# Designing a nanobody against a GGDEF domain-containing protein

Target, from a Gammaproteobacteria bacterium (possibly a single domain of the protein): MIRPAVARNRIGPLLDQLIIQLNGEGSATQAAWFRRIRRSLDSAHDDFEVLIPIQALSTTQAVGFCFSEDADVLINRILEKAAELAAEFEFDQSSERLKH

Starting nanobody: DVQLVESGGGLVQAGGSLRLSCAASGFTGNTRSMYWGRQAPGKGREWVSGINVKQGFIAYASSVKGRFTISRDNAKNTLYLQMNNLKPEDTALYYCVKRTNPDDDDDDDDNYIDYWGQGTQVTVSS

Predicted starting complex, target first:
């Protein structure tokens, strides 16, 4: 079970750094995209609601944004942590079914 | 009063398609999220797909991603689940859940109410 506080602690600070970086580069549209994700992460109350912003992060490359090298470093680190959290969610859901 | 009514379930052959609807009526307050869950006979409940309303993001369980599509019609206050390429393991009672803030627009507050539908049966034969 992914707790929202764990997801916020692992990803939140990196999202904040990325938003600051993007705003400093004048990439307001990209910053707004990640700010929406940050808000979704903050408002999640259970593991199901926290999965929503985690999966939104996985679509970052499909949105069609171009990122600077500095922003890419932060994004790749964020995506790695998001993938780990998503894998934990799927494992926990499978374990609940096996207990029956 | 408040009501969630699922429809669109039924018996279908593997590889087939169904579209589920969850009609919401009588609600006041802000919707923060809606989702579909399912429960197969003799098993625990499984989260299937959800949408957060304010940010507009959608997510799917890995078991259904690429086959199922969630959508919402705000004018009709209805949540949909389009299920394609159905498999016998998709057999379950499918239910929708609506999470609301009753009189408050503070999304960070733990003051929310979950409303549950009674579910609609989907049976996929091999």
């Amino acid at each position: 079970m992914i707790r929202p506080a764990v997801a916020r602690n692992r990803i939140g600070p990196l999202l904040d750094q990325l938003i600051i970086q993007l705003n400093g580069e004048g990439s307001a549209t990209q910053a707004a995209w990640f700010r929406r994700i940050r808000r979704s992460l903050d408002s999640a109350h259970d593991d199901f609601e926290v999965l929503i912003p985690i999966q939104a992060l996985s679509t970052t490359q499909a949105v069609g944004f171009c990122f600077s090298e500095d922003a890419d470093v932060l994004i790749n680190r964020i995506l790695e942590k998001a993938a780990e959290l998503a894998a934990e969610f799927e494992f926990d859901q499978s374990s609940e079914r096996l207990k029956h | 009063d408040v009501q969630l009514v699922e429809s669109g379930g039924g018996l279908v052959q593997a590889g087939g398609s169904l579209r589920l609807s969850c009609a919401a009526s009588g609600f006041t307050g802000n919707t923060r999220s809606m989702y579909w869950g399912r429960q197969a006979p003799g098993k625990g409940r499984e989260w299937v797909s959800g949408i957060n309303v304010k940010q507009g993001f959608i997510a799917y369980a890995s078991s259904v991603k690429g086959r199922f599509t969630i959508s919402r019609d705000n004018a009709k206050n209805t949540l949909y689940l389009q299920m394609n390429n159905l498999k016998p393991e998709d057999t379950a009672l499918y239910y929708c859940v609506k999470r609301t803030n009753p009189d408050d627009d503070d999304d960070d507050d733990d003051n929310y109410i979950d409303y549950w539908g009674q579910g609609t049966q989907v049976t996929v034969s091999s």

The site is mostly helical. It includes a hydrophobic surface around target Phe48 and Ile52, basic Arg36 and Arg39, and a polar patch formed by His45, Asp46 and Glu49.

All structures and binding changes here are computed, and none has been checked by measurement. Residues are numbered sequentially along each chain, without an antibody numbering scheme. Substitutions are always in the binder, and each mutant is compared with the template, the best design so far.

## CDR2 and its neighbours

Q: True or false: p.Gln55Glu, in CDR2, would boost affinity for the target.

A: False; predicted affinity stays about level. Glutamate keeps the backbone hydrogen bond to target Arg36 and turns packing against Arg39 into a salt bridge. The cost of stripping water from the charges may cancel that gain. The template stays.

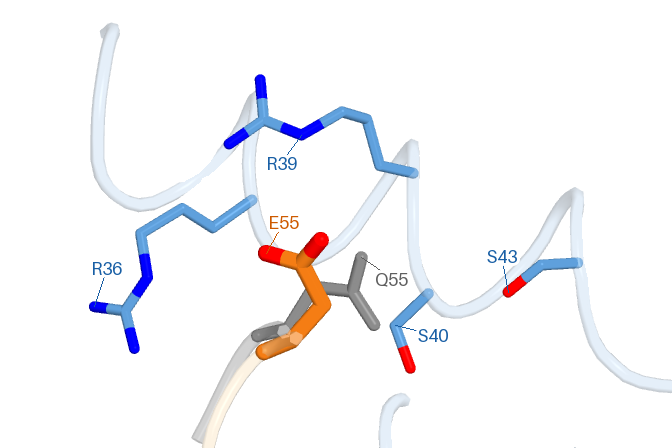
Binder p.Gln55Glu beside target Arg36, Arg39 and Ser40, with the old side chain gray, the new one orange and target residues blue. Here and below, any dashes link polar atoms that lie close in one sampled model; the text follows the consensus of the predictions, so the two can differ.

Q: Does p.Phe57Arg + p.Asp108Glu compromise recognition of the target?

A: Yes, predicted recognition suffers badly, and the template stays. In CDR2, Phe57 lies against target Trp33, Arg36, Ile37, Ser40 and Ala56, while Asp108 in CDR3 only grazes the target. The mutant cannot be placed reliably. Arginine plausibly suits that largely hydrophobic patch poorly, but neither substitution is tested alone.

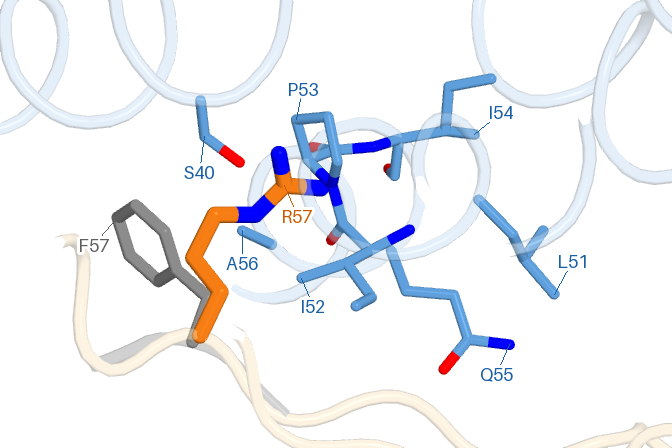
Binder p.Phe57Arg, laid onto the earlier design's pose, near target Ser40, Ile52 and Ala56.

Q: Predict the outcome of p.Gly50Pro + p.Tyr112Arg on complex formation.

A: Complex formation is predicted to be disfavoured, so both are dropped. Gly50 in CDR2 brushes target Ile52, and Tyr112 in CDR3 rests on target His45. With no dependable model of this complex, crowding or backbone strain from proline and loss of the aromatic contact both remain possible causes.

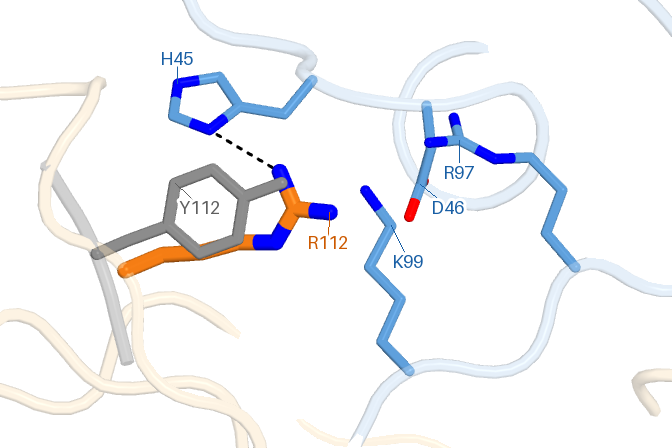
Binder p.Tyr112Arg with target His45 and Asp46.

## CDR1 and the acidic stretch of CDR3

Q: Where does the p.Tyr35Lys mutant land relative to the template?

A: Far above it in predicted binding, and it becomes the template. Tyr35 in CDR1 has no stable contact, whereas lysine forms a salt bridge with target Asp46 and packs against Phe48. Its hydrocarbon stem and charged tip seem well matched to this mixed surface. Binder Ala59 also reaches Phe48, although binder Arg32 loses its salt bridge to target Glu49 and binder Trp47 loses some packing.

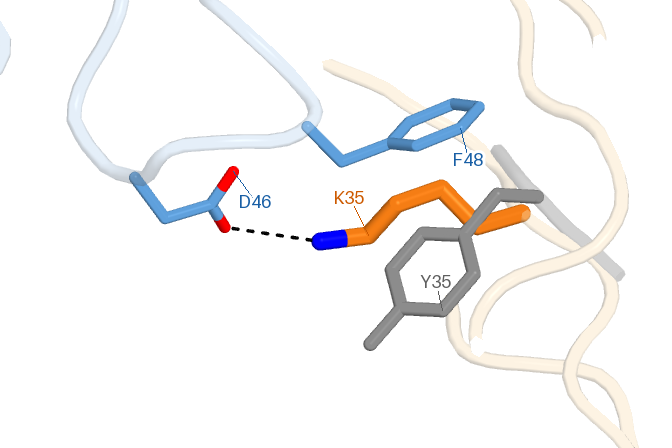
Binder p.Tyr35Lys with target Asp46 and Phe48.

Q: Is p.Asp110Ser tolerated without loss of affinity?

A: Yes, with predicted affinity about unchanged. Either side chain at this CDR3 position only skims target His45, so the charge appears dispensable. The template is kept.

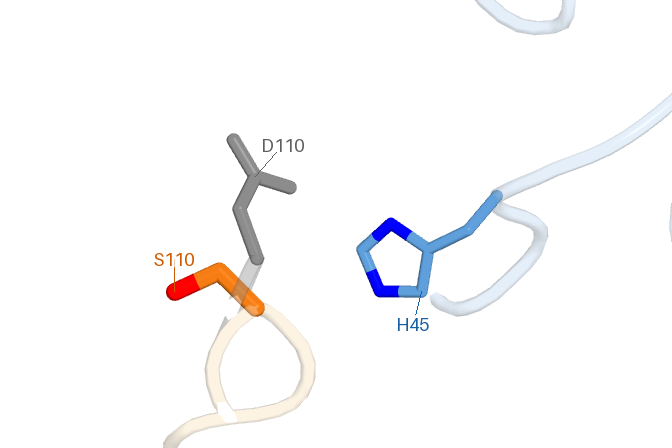
Binder p.Asp110Ser near target His45.

Q: True or false: p.Asp108Gln would boost affinity.

A: False; predicted affinity goes down, and the substitution is dropped. Both residues make only glancing contact with target His45, which explains little. Elsewhere, binder Trp47 regains some packing, but Lys35 loses its salt bridge to target Asp46 and Ala59 leaves target Phe48 and Leu51. The effect may be indirect.

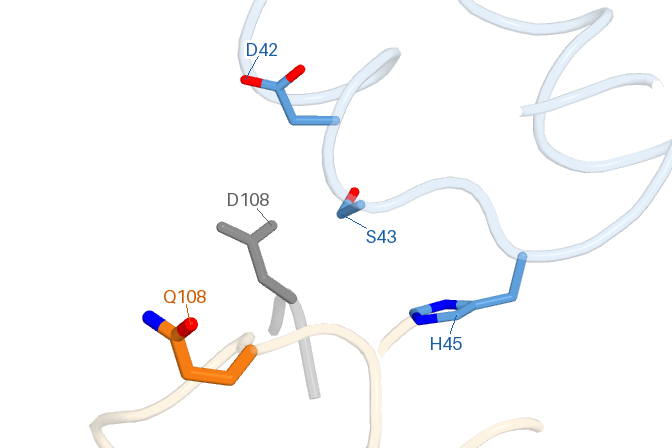
Binder p.Asp108Gln near target Asp42, Ser43 and His45.

Q: Does p.Asp107Ser compromise recognition?

A: No, predicted recognition is essentially unaffected. Serine gives up aspartate's faint contacts with target Ser43 and His45, while binder Asp110 gains a backbone hydrogen bond to His45. This CDR3 side chain seems peripheral, and the template stays.

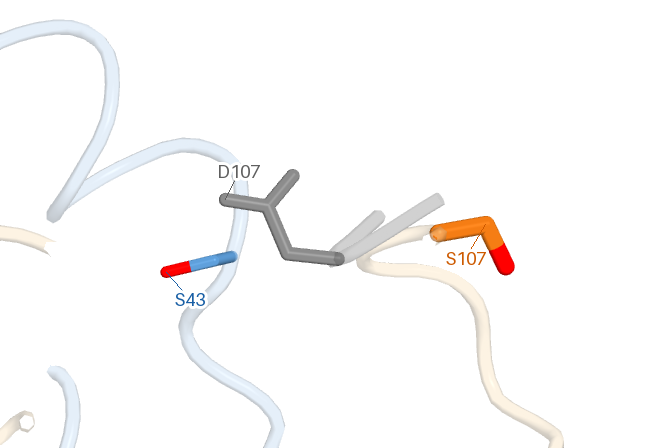
Binder p.Asp107Ser near target Ser43.

## Where CDR1 and CDR2 meet the helices

Q: Predict the outcome of p.Arg32Lys + p.Phe57Leu on complex formation.

A: Complex formation is predicted to be favoured, and this mutant becomes the template. In CDR1, lysine gives up arginine's hydrogen bond and packing with target His45. Leu57 keeps target Arg36, Ile37 and Ala56, gains Trp33, and lets go of Ser40 and Ile52. Leucine may fit this patch better, but the credit belongs to the pair.

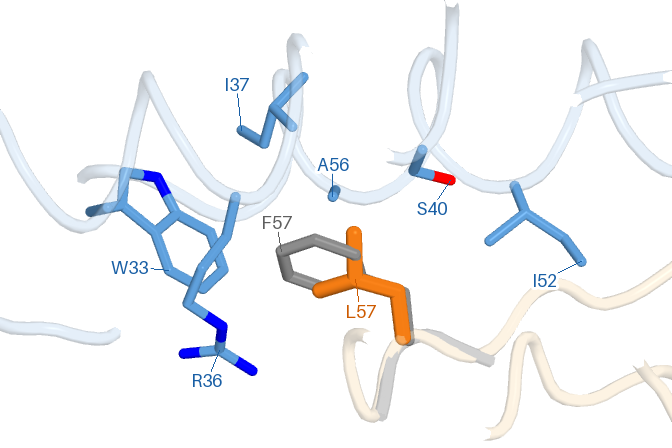
Binder p.Phe57Leu among target Trp33, Arg36, Ile37 and Ala56.

Q: Where does the p.Lys35Tyr + p.Gln55Glu mutant land relative to the template?

A: Far below it in predicted binding, so the template stays. Tyr35 still packs against target Phe48 but loses the salt bridge to Asp46, while Glu55 pairs with target Arg39. Binder Lys32 gains contacts, but binder Glu46 parts from target Gln93 and Arg97. Since p.Gln55Glu was neutral earlier, suspicion falls on position 35.

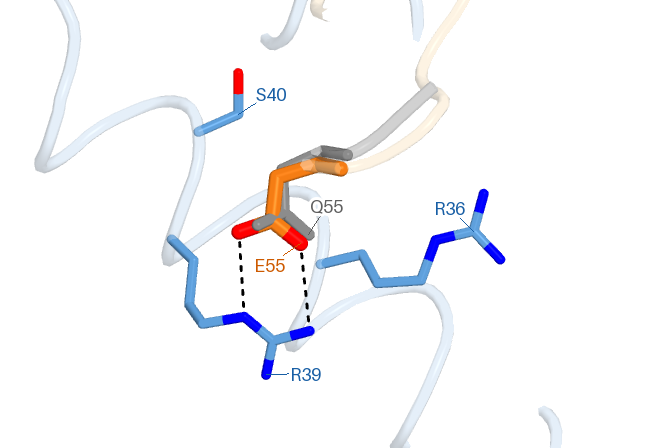
Binder p.Gln55Glu with target Arg36, Arg39 and Ser40.

Q: Is p.Lys35Tyr alone tolerated without loss of affinity?

A: No, predicted affinity drops sharply, and Lys35 stays. The mutant has no trustworthy binding geometry, so its contacts cannot be read. This substitution suffices for a large loss, probably because tyrosine cannot replace the charge pairing with target Asp46.

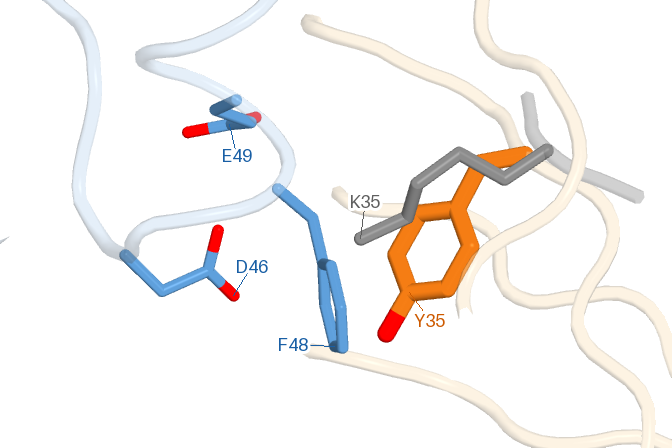
Binder p.Lys35Tyr near target Asp46, Phe48 and Glu49.

Q: True or false: p.Asn52Asp would boost affinity.

A: True, predicted affinity goes up, and this is the new template. Like asparagine, aspartate at this CDR2 position hydrogen-bonds to target Ser40 and packs against Ile52. A charged acceptor may strengthen that bond, though the unchanged contacts do not establish a cause.

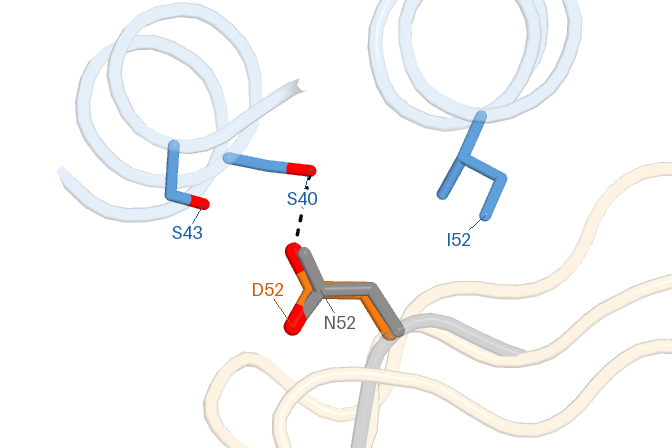
Binder p.Asn52Asp with target Ser40, Ser43 and Ile52.

Q: Does p.Asp52Lys + p.Tyr112Glu compromise recognition?

A: Yes, predicted recognition is severely compromised, and both are dropped. Lys52 hydrogen-bonds to target Ser43 and the backbone of Ser40, and Glu112 to target His45. However, binder Gln55, Ala59 and Asp109 lose contacts with target Arg39, Phe48 and His45, respectively. New hydrogen bonds may not repay a disturbed fit, but neither substitution can be singled out.

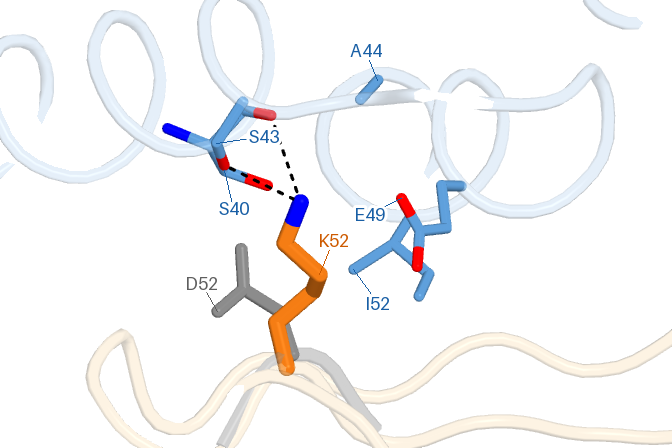
Binder p.Asp52Lys near target Ser40, Ser43, Glu49 and Ile52.

## The charged patches

Q: Predict the outcome of p.Arg99Lys on complex formation.

A: Complex formation is predicted to be strongly disfavoured, so Arg99 stays. This CDR3 arginine forms salt bridges with target Asp46 and Glu49 and packs against His45. Lysine loses the Glu49 bridge and the His45 contact. Binder Lys35 also loses its pairing with Glu49, which binder Lys32 takes up. Arginine's broad guanidinium group probably spans the acids in a way lysine cannot.

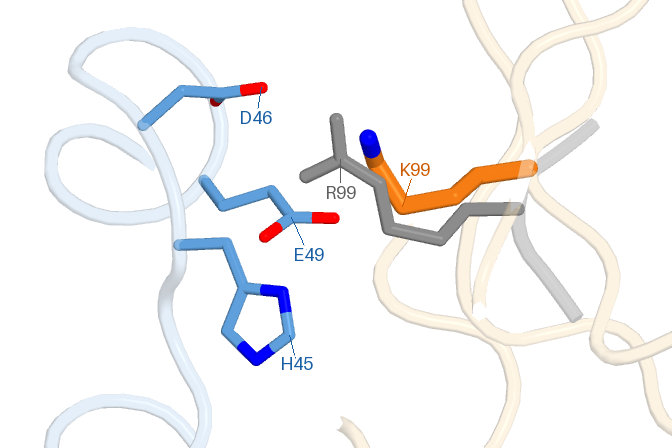
Binder p.Arg99Lys with target His45, Asp46 and Glu49.

Q: Where does the p.Gln55Asn mutant land relative to the template?

A: About on par in predicted binding, and the template stays. Asparagine keeps the backbone hydrogen bond to target Arg36, loses packing against it, and adds a hydrogen bond to Arg39. A backbone contact may explain why this position accepts several polar side chains.

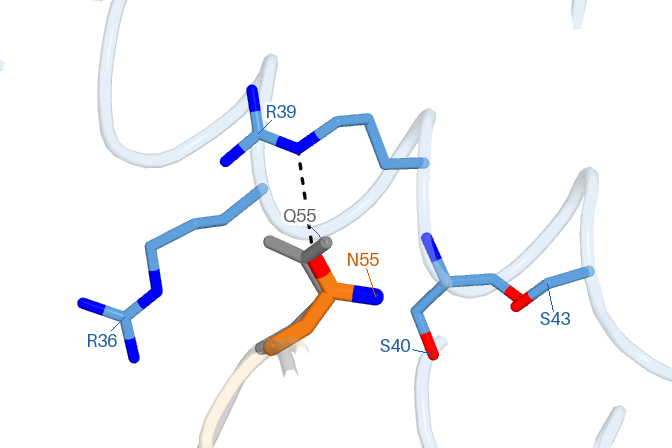
Binder p.Gln55Asn with target Arg36, Arg39 and Ser40.

Q: Is p.Gly50Glu tolerated without loss of affinity?

A: No, much of the predicted affinity is lost, and glycine stays. Where glycine only brushes target Phe48 and Ile52, glutamate packs against Ile52 but brings negative charge close to target Glu49. Binder Lys35 loses its contacts with target Asp46, Phe48 and Glu49. Repulsion and crowding are both plausible, and crowding would also fit the earlier proline mutant.

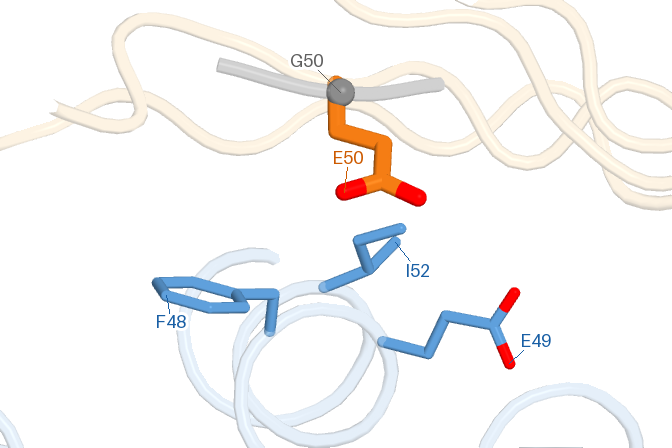
Binder p.Gly50Glu near target Phe48, Glu49 and Ile52.

Q: True or false: p.Lys35Tyr would boost affinity now that the template carries Asp52.

A: False; predicted affinity goes down, and the template stays. Tyrosine keeps the packing against target Phe48 but loses the salt bridges to Asp46 and Glu49. The binder shifts, and although its Lys32 pairs with Glu49, its Glu46 loses the salt bridge to target Arg97. Packing alone seems insufficient at position 35.

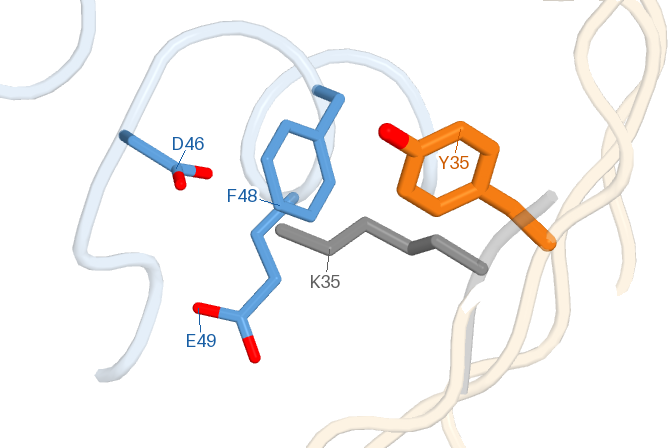
Binder p.Lys35Tyr with target Asp46, Phe48 and Glu49.

## The whole interface

The best design carries p.Arg32Lys + p.Tyr35Lys + p.Asn52Asp + p.Phe57Leu. It is predicted to bind far better than the starting nanobody, with a confidently modelled interface.

Final sequence: DVQLVESGGGLVQAGGSLRLSCAASGFTGNTKSMKWGRQAPGKGREWVSGIDVKQGLIAYASSVKGRFTISRDNAKNTLYLQMNNLKPEDTALYYCVKRTNPDDDDDDDDNYIDYWGQGTQVTVSS

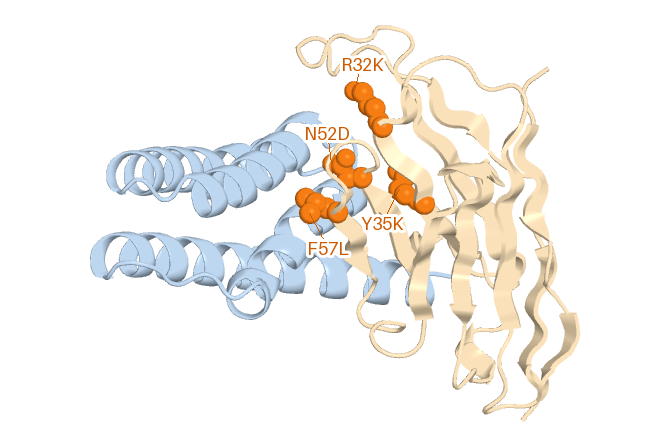
The final complex, with the target pale blue, the binder pale orange and side chains that differ from the start as orange spheres.

The predictions favour positive charge facing target Asp46 and Glu49, specifically lysine at binder position 35 and arginine at 99. In CDR2 they favour glycine at 50, aspartate at 52 beside target Ser40, and a hydrophobic residue at 57, where leucine improves the design together with Lys32.

Binder Trp47 and Ala59 cover target Phe48, and Tyr112 rests on target His45. Binder Ser33, Glu46 and Ser62 make polar contacts with target Glu49, Arg97 and Glu90, respectively. None of these binder positions is varied alone. Binder positions 55, 107 and 110 accept the polar replacements tried alone, without predicted gain.

The predictions argue against tyrosine at binder position 35, lysine at 99, glutamate at 50 and glutamine at 108. A new contact counts for little if it unsettles the pairing with the target's acidic patch.